# Redesigning a nanobody against 6-carboxy-5,6,7,8-tetrahydropterin synthase

The target, 6-carboxy-5,6,7,8-tetrahydropterin synthase from Parachlamydiales: MLTSPYCSEILLLVYSFGLNIMLFELEKSFRFEAGHVIVHHDGKCRNPHGHSYTLAVVLRSNTLIPSGPKANMVIDFNDLSNIVMPMIDQYLDHQWLNDTLESEAPTVEFIAKWIFEYLEPFLPSLYAITVFETHSSKVTYRKY

The starting nanobody: EVQLVESGGGLVQAGGSLRLSCVASGIKFSLGTFAWYRQPPGNERDWVATIAIVLSAYADSVKGRFTVSRDNAKNTLYLQMNSLEPEDTATYYCWDFQKDIWGQGTLVTVSS

Predicted complex (target, then binder):
Amino acid sequence: MLTSPYCSEILLLVYSFGLNIMLFELEKSFRFEAGHVIVHHDGKCRNPHGHSYTLAVVLRSNTLIPSGPKANMVIDFNDLSNIVMPMIDQYLDHQWLNDTLESEAPTVEFIAKWIFEYLEPFLPSLYAITVFETHSSKVTYRKY
Amino acid sequence: EVQLVESGGGLVQAGGSLRLSCVASGIKFSLGTFAWYRQPPGNERDWVATIAIVLSAYADSVKGRFTVSRDNAKNTLYLQMNSLEPEDTATYYCWDFQKDIWGQGTLVTVSS
């Protein structure tokens, strides 16, 4: 076993930069328009209303695609969109969320959790879902 | 009333195949997202596969051996299980993501 300073530093640097310190966080934002009512709310949200939502989908990975046309990506952003957009189109955009999410109280917290749980099987690197209900108001859901 | 009923379980030798079915009633099946889970004896339920309208996903332990599919005309989910191993022994459940409703399960036993 060789323990020269240069060999040890090279091995540590390779592990530190190649495996242990490489952490990427990738985010893509999407927008949708939807309506809802919070059926049992004690204020104005008890009445039907709508929002322009912003959805941020956050992935984390310590690896990149090693070769091929998508080499050095966590995921191709178009591939990410092809996973996320069908969910938005079917359940969220221009929808009545009480019906499509099957909830009497589709709050921004409920929506964020619902989206995370829907996408999780299709996005193994999924780290967080953030939903903005207004410019200044957002909720982030992380399963851990 | 919403119900999910699994069938097709049984005893099979290692290397064999089974096809599980899950018949859904009282839901908008063609618009739903569904999953298969399994519970090995004495263990927690493990995710097996999910099928949405255009996407399917699989646990690493079953990729290449199991295929999830749906027949919207029959309101039925399928799980085709090939190259079965003793570790696949479990009660298999189907699950409706949106309604959070489970079937009662069907037992698969894989003998060595």

The site is mostly helical. The binder's CDR2 lies against target I83, P86, Q90, P121 and F122, with framework W47 also touching that proline. CDR3 reaches target Y91, T100, W114, E117, Y118 and the loop residue E102, while CDR1 meets target Y91. Numbering is sequential along each chain, without an antibody scheme.

All structures and binding outcomes here are computed, and none has been measured. Each round changes the template, the best binder so far.

## Round 1: I53->M + L55->A + F97->M

Binder I53 rests on target Q90, L55 on target I83 and F122, and F97 on target W114, E117 and Y118. The variant's predicted affinity falls sharply, and no reliable pose emerges. Losing an aromatic ring and shortening a leucine may both cost packing, but their effects cannot be separated.

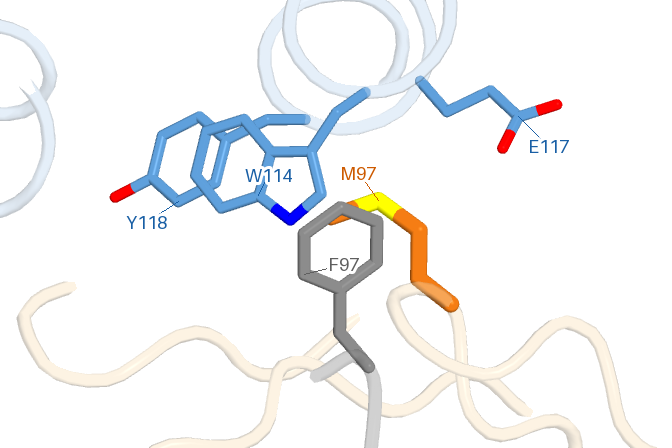
F97->M beside target W114, E117 and Y118, with the old side chain gray, the new one orange and target residues blue. The close-ups each come from a single predicted structure, whose polar contacts are dashed; the discussion ignores those that don't recur across predictions.

## Round 2: S56->N

Binder S56 only grazes target F122. Following this change, the modelled complex shows severely impaired binding and has no dependable arrangement. So slight a contact does not explain the loss, though asparagine might disturb the shape of CDR2.

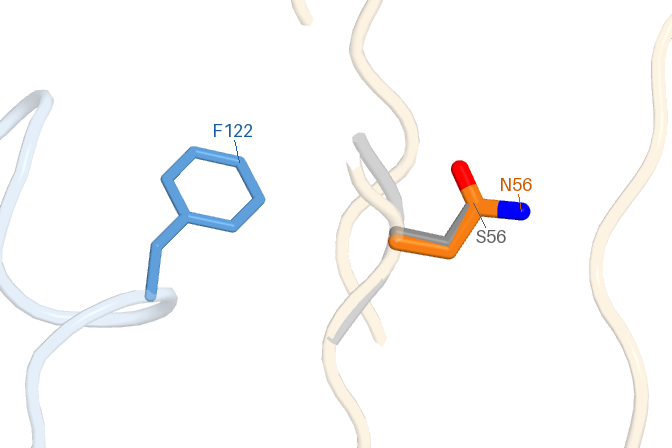
S56->N near target F122, overlaid on the template's pose.

## Round 3: T50->P + L55->P + F97->V

Binder T50 sits on target P121 and F122, beside the patches covered by L55 and F97. Computed for this trio: much weaker binding, with no convincing pose. Prolines restrict the backbone and valine has less reach than phenylalanine, so any of the changes could be responsible.

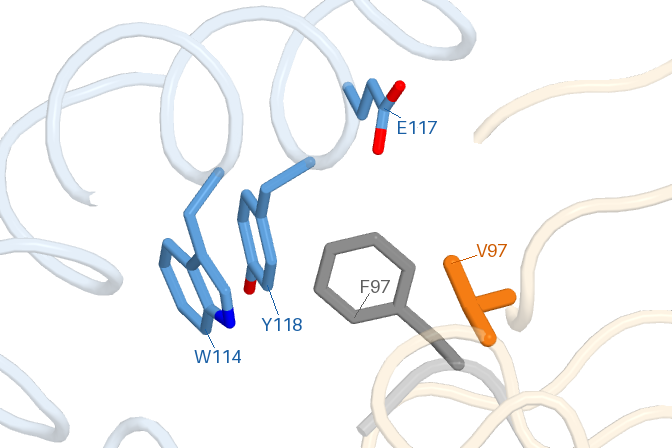
F97->V against target W114, E117 and Y118, overlaid on the template's pose.

## Round 4: L31->Y

Binder L31 hydrogen-bonds to target Y91 through its backbone. With tyrosine here, predicted affinity worsens greatly, and the binder's placement becomes uncertain. A backbone bond needs no particular side chain, so perhaps the broad, rigid ring fits poorly.

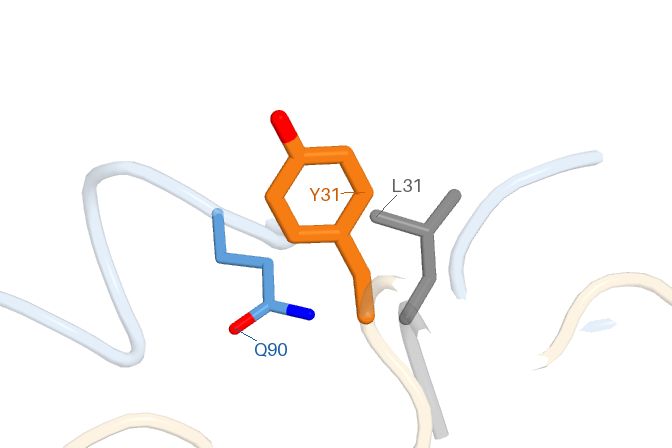
L31->Y near target Q90.

## Round 5: T33->V

Binder T33 brushes target Y91 and Y118. The variant is predicted to bind more avidly and becomes the template.

Binder V33 and A52 now both pack against target Y118, although binder Q98 stops packing on target Y91. Valine keeps threonine's shape but has a methyl in place of the hydroxyl, which probably suits the aromatic neighbours.

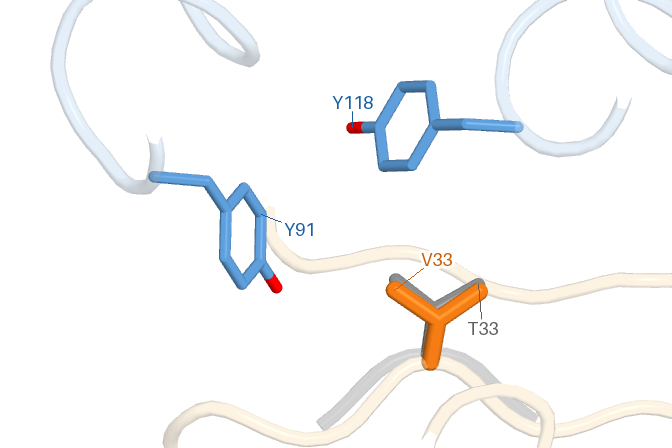
T33->V beside target Y91 and Y118.

## Round 6: L31->I

Binder L31 still makes its backbone hydrogen bond to target Y91. The isoleucine variant's predicted affinity is essentially maintained, and the template stays. The bond persists, suggesting that leucine's exact branching matters little.

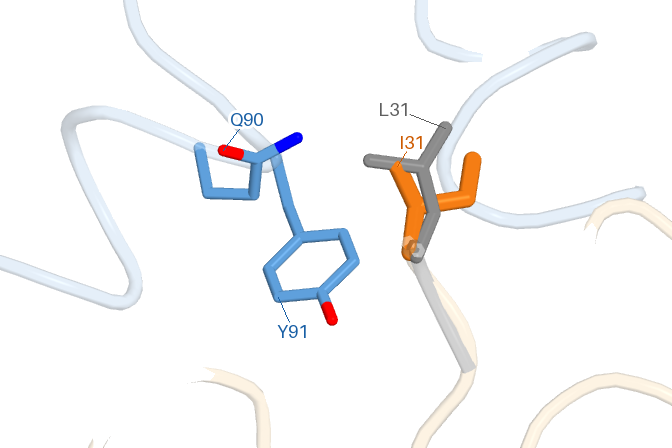
L31->I beside target Q90 and Y91.

## Round 7: L31->R

Arginine now replaces the same leucine, whose link to target Y91 runs through the backbone. Following this change, the modelled complex shows improved binding, and R31 is carried forward.

The backbone bond remains, and binder Q98 gains packing on target W114. A flexible, positive side chain may suit the region around target D99 and E102, but no salt bridge from R31 appears here to confirm that.

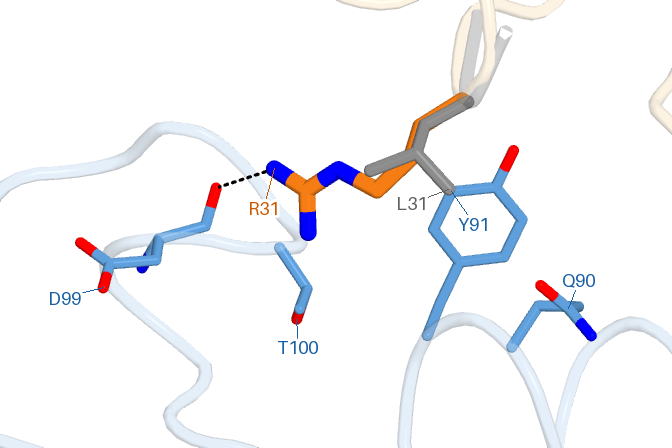
L31->R among target Q90, Y91, D99 and T100.

## Round 8: K99->N

Binder K99 lies against target E102 and forms a salt bridge with it. Computed for asparagine: far weaker binding, with no trustworthy pose. Shorter and neutral, asparagine cannot make that charge pair, which is the likely cause.

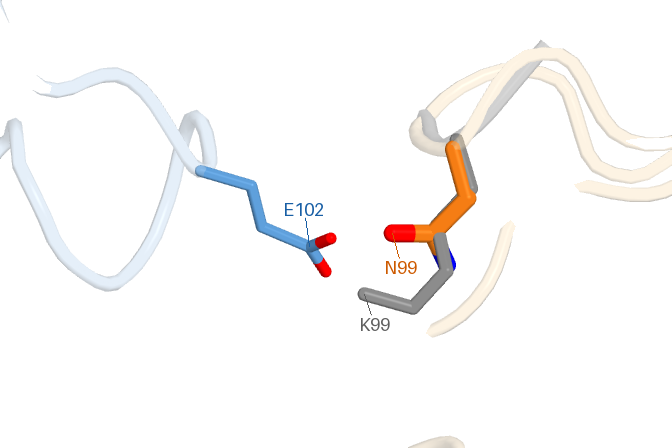
K99->N near target E102, overlaid on the template's pose.

## Round 9: V33->I + L55->Y + F97->L

Binder V33 packs on target Y118, L55 on target I83 and F122, and F97 on target W114, E117 and Y118. With these replaced, predicted affinity worsens drastically, and the model finds no reliable fit. All the replacements offer hydrophobic surface, so shape probably matters at one or more of these positions.

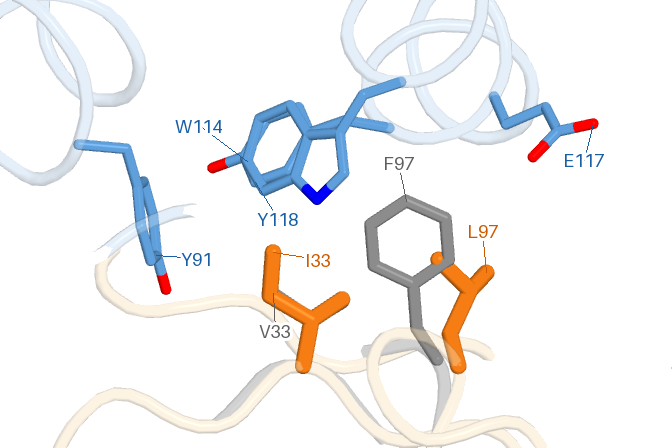
V33->I + F97->L among target Y91, W114, E117 and Y118, overlaid on the template's pose.

## Round 10: G32->L + V54->I + A57->P

Binder G32 lightly touches target Y91, V54 rests on target P86, and A57 meets target P121 and F122. The variant is predicted to bind far less avidly than the template and lacks a credible pose. Every change adds bulk, and losing glycine or gaining proline may also strain the loops.

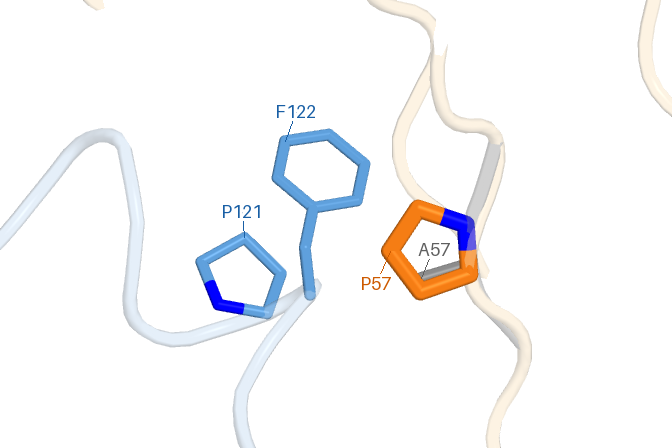
A57->P beside target P121 and F122, overlaid on the template's pose.

## Round 11: V54->D

Binder V54 sits against the ring of target P86. The aspartate variant's predicted affinity drops steeply.

The pose shifts, D54 finds no lasting partner, and binder Q98 loses its packing on target E102. A carboxylate is costly to strip of water and probably gains little against a nonpolar proline ring.

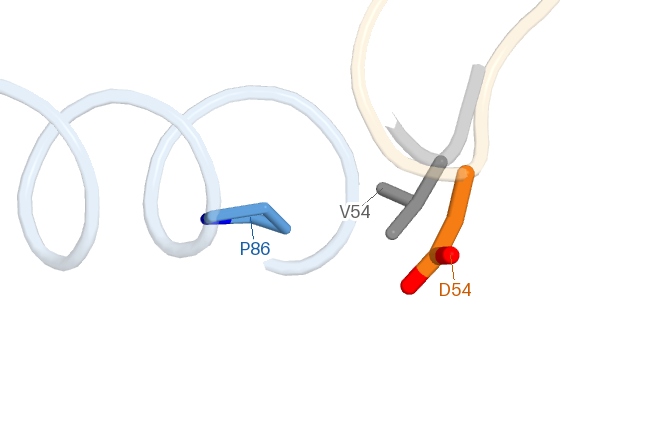
V54->D near target P86.

## Round 12: I53->T

In the template, binder I53 leans on target Q90 and Y91. Following the change, the modelled complex shows roughly unchanged binding, so I53 stays.

T53 packs against target Q90 and hydrogen-bonds to it, but no longer packs on Y91. The new bond plausibly offsets the lost hydrophobic contact.

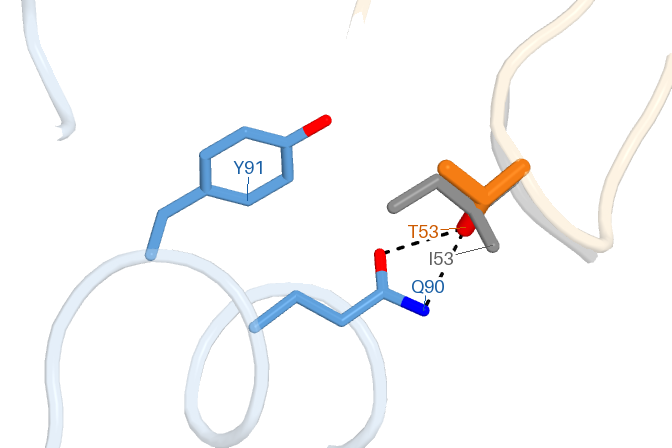
I53->T beside target Q90 and Y91.

## Round 13: S56->K + Q98->K + K99->S

Binder S56 skims target F122. Binder Q98 hydrogen-bonds to the backbone of target T100 and touches target E102 and W114, while K99 pairs with that glutamate. Computed for this set: much weaker binding, without a dependable pose. Losing the K99 salt bridge could suffice, as round 8 suggests, though the new lysines may contribute.

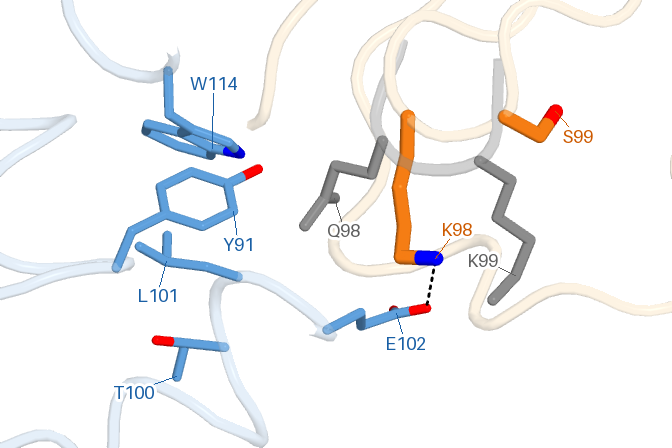
Q98->K + K99->S among target Y91, T100, L101, E102 and W114.

## Round 14: K28->R + S56->T + Q98->F

Binder K28 has no persistent target contact, S56 grazes target F122, and Q98 meets target T100, E102 and W114. With these changes, predicted affinity improves, and all three enter the template.

Binder R28 forms a salt bridge with target D99 and hydrogen-bonds to its backbone, while T56 still only grazes target F122. Binder F98 gives up glutamine's hydrogen bond but packs against target Y91, L101, E102 and W114. Binder R31 now packs on target Y91, bonds to the backbone of target T100 and forms a salt bridge with target E102. Better charge pairing and a ring in a largely hydrophobic pocket may both help, but no change is tested alone.

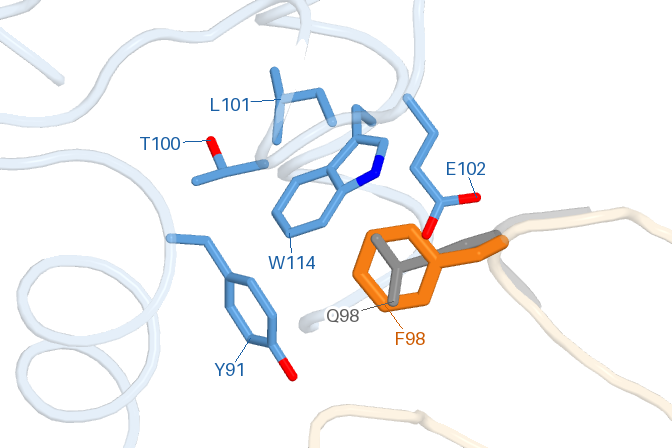
Q98->F among target Y91, T100, L101, E102 and W114.

## Round 15: R31->K + T50->H + A57->R

Binder R31 engages target Y91, T100 and E102, while T50 and A57 lie on target P121 and F122. The variant is predicted to bind much less avidly than the template, and no convincing pose forms. Lysine may not reproduce arginine's hydrogen bonds, and the larger residues may crowd the P121–F122 patch.

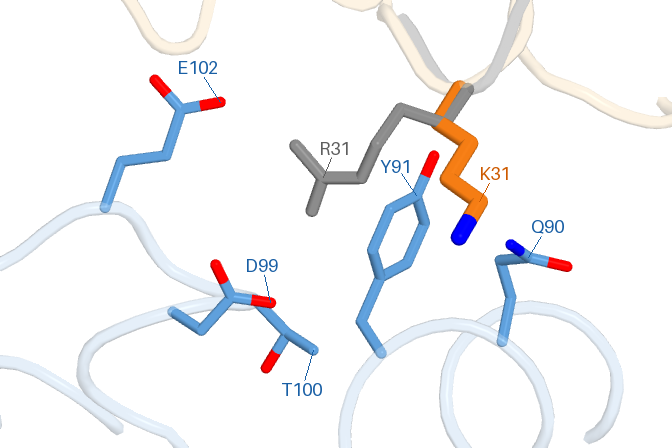
R31->K among target Q90, Y91, D99, T100 and E102, overlaid on the template's pose.

## The resulting design

The best design comes from round 14 and carries K28->R + L31->R + T33->V + S56->T + Q98->F. It has a confidently modelled interface and is predicted to bind far better than the starting nanobody.

Its sequence: EVQLVESGGGLVQAGGSLRLSCVASGIRFSRGVFAWYRQPPGNERDWVATIAIVLTAYADSVKGRFTVSRDNAKNTLYLQMNSLEPEDTATYYCWDFFKDIWGQGTLVTVSS

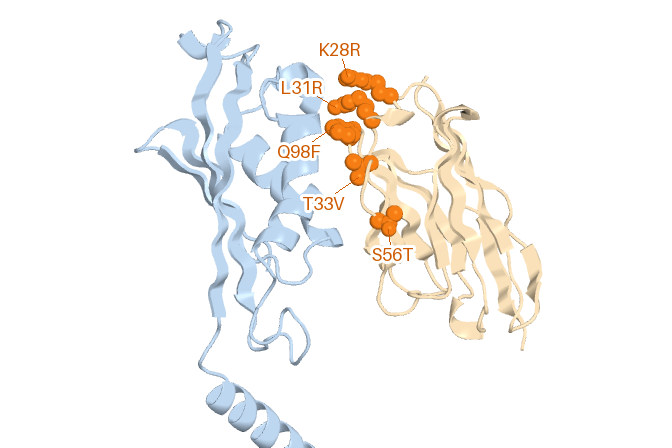
The final complex, with the target pale blue, the binder pale orange and side chains that differ from the start as orange spheres.

## What this target wants

The predictions favor hydrophobic packing on the helices, flanked by positive charge. Binder V33 and A52 cover target Y118, while F97 and F98 set rings against target W114 and its neighbours. Binder W47, T50, L55 and A57 cover the P121–F122 patch, and nonpolar V54 suits target P86. Binder position 53 accepts isoleucine or threonine. Binder R28 pairs with target D99, and R31 and K99 with target E102.

The single changes to avoid, by these predictions, are tyrosine at binder position 31, aspartate at 54, and asparagine at 56 or 99. Replacing F97 or L55, or putting prolines or bulkier residues at 50 and 57, also looks risky, although that evidence comes only from combined changes.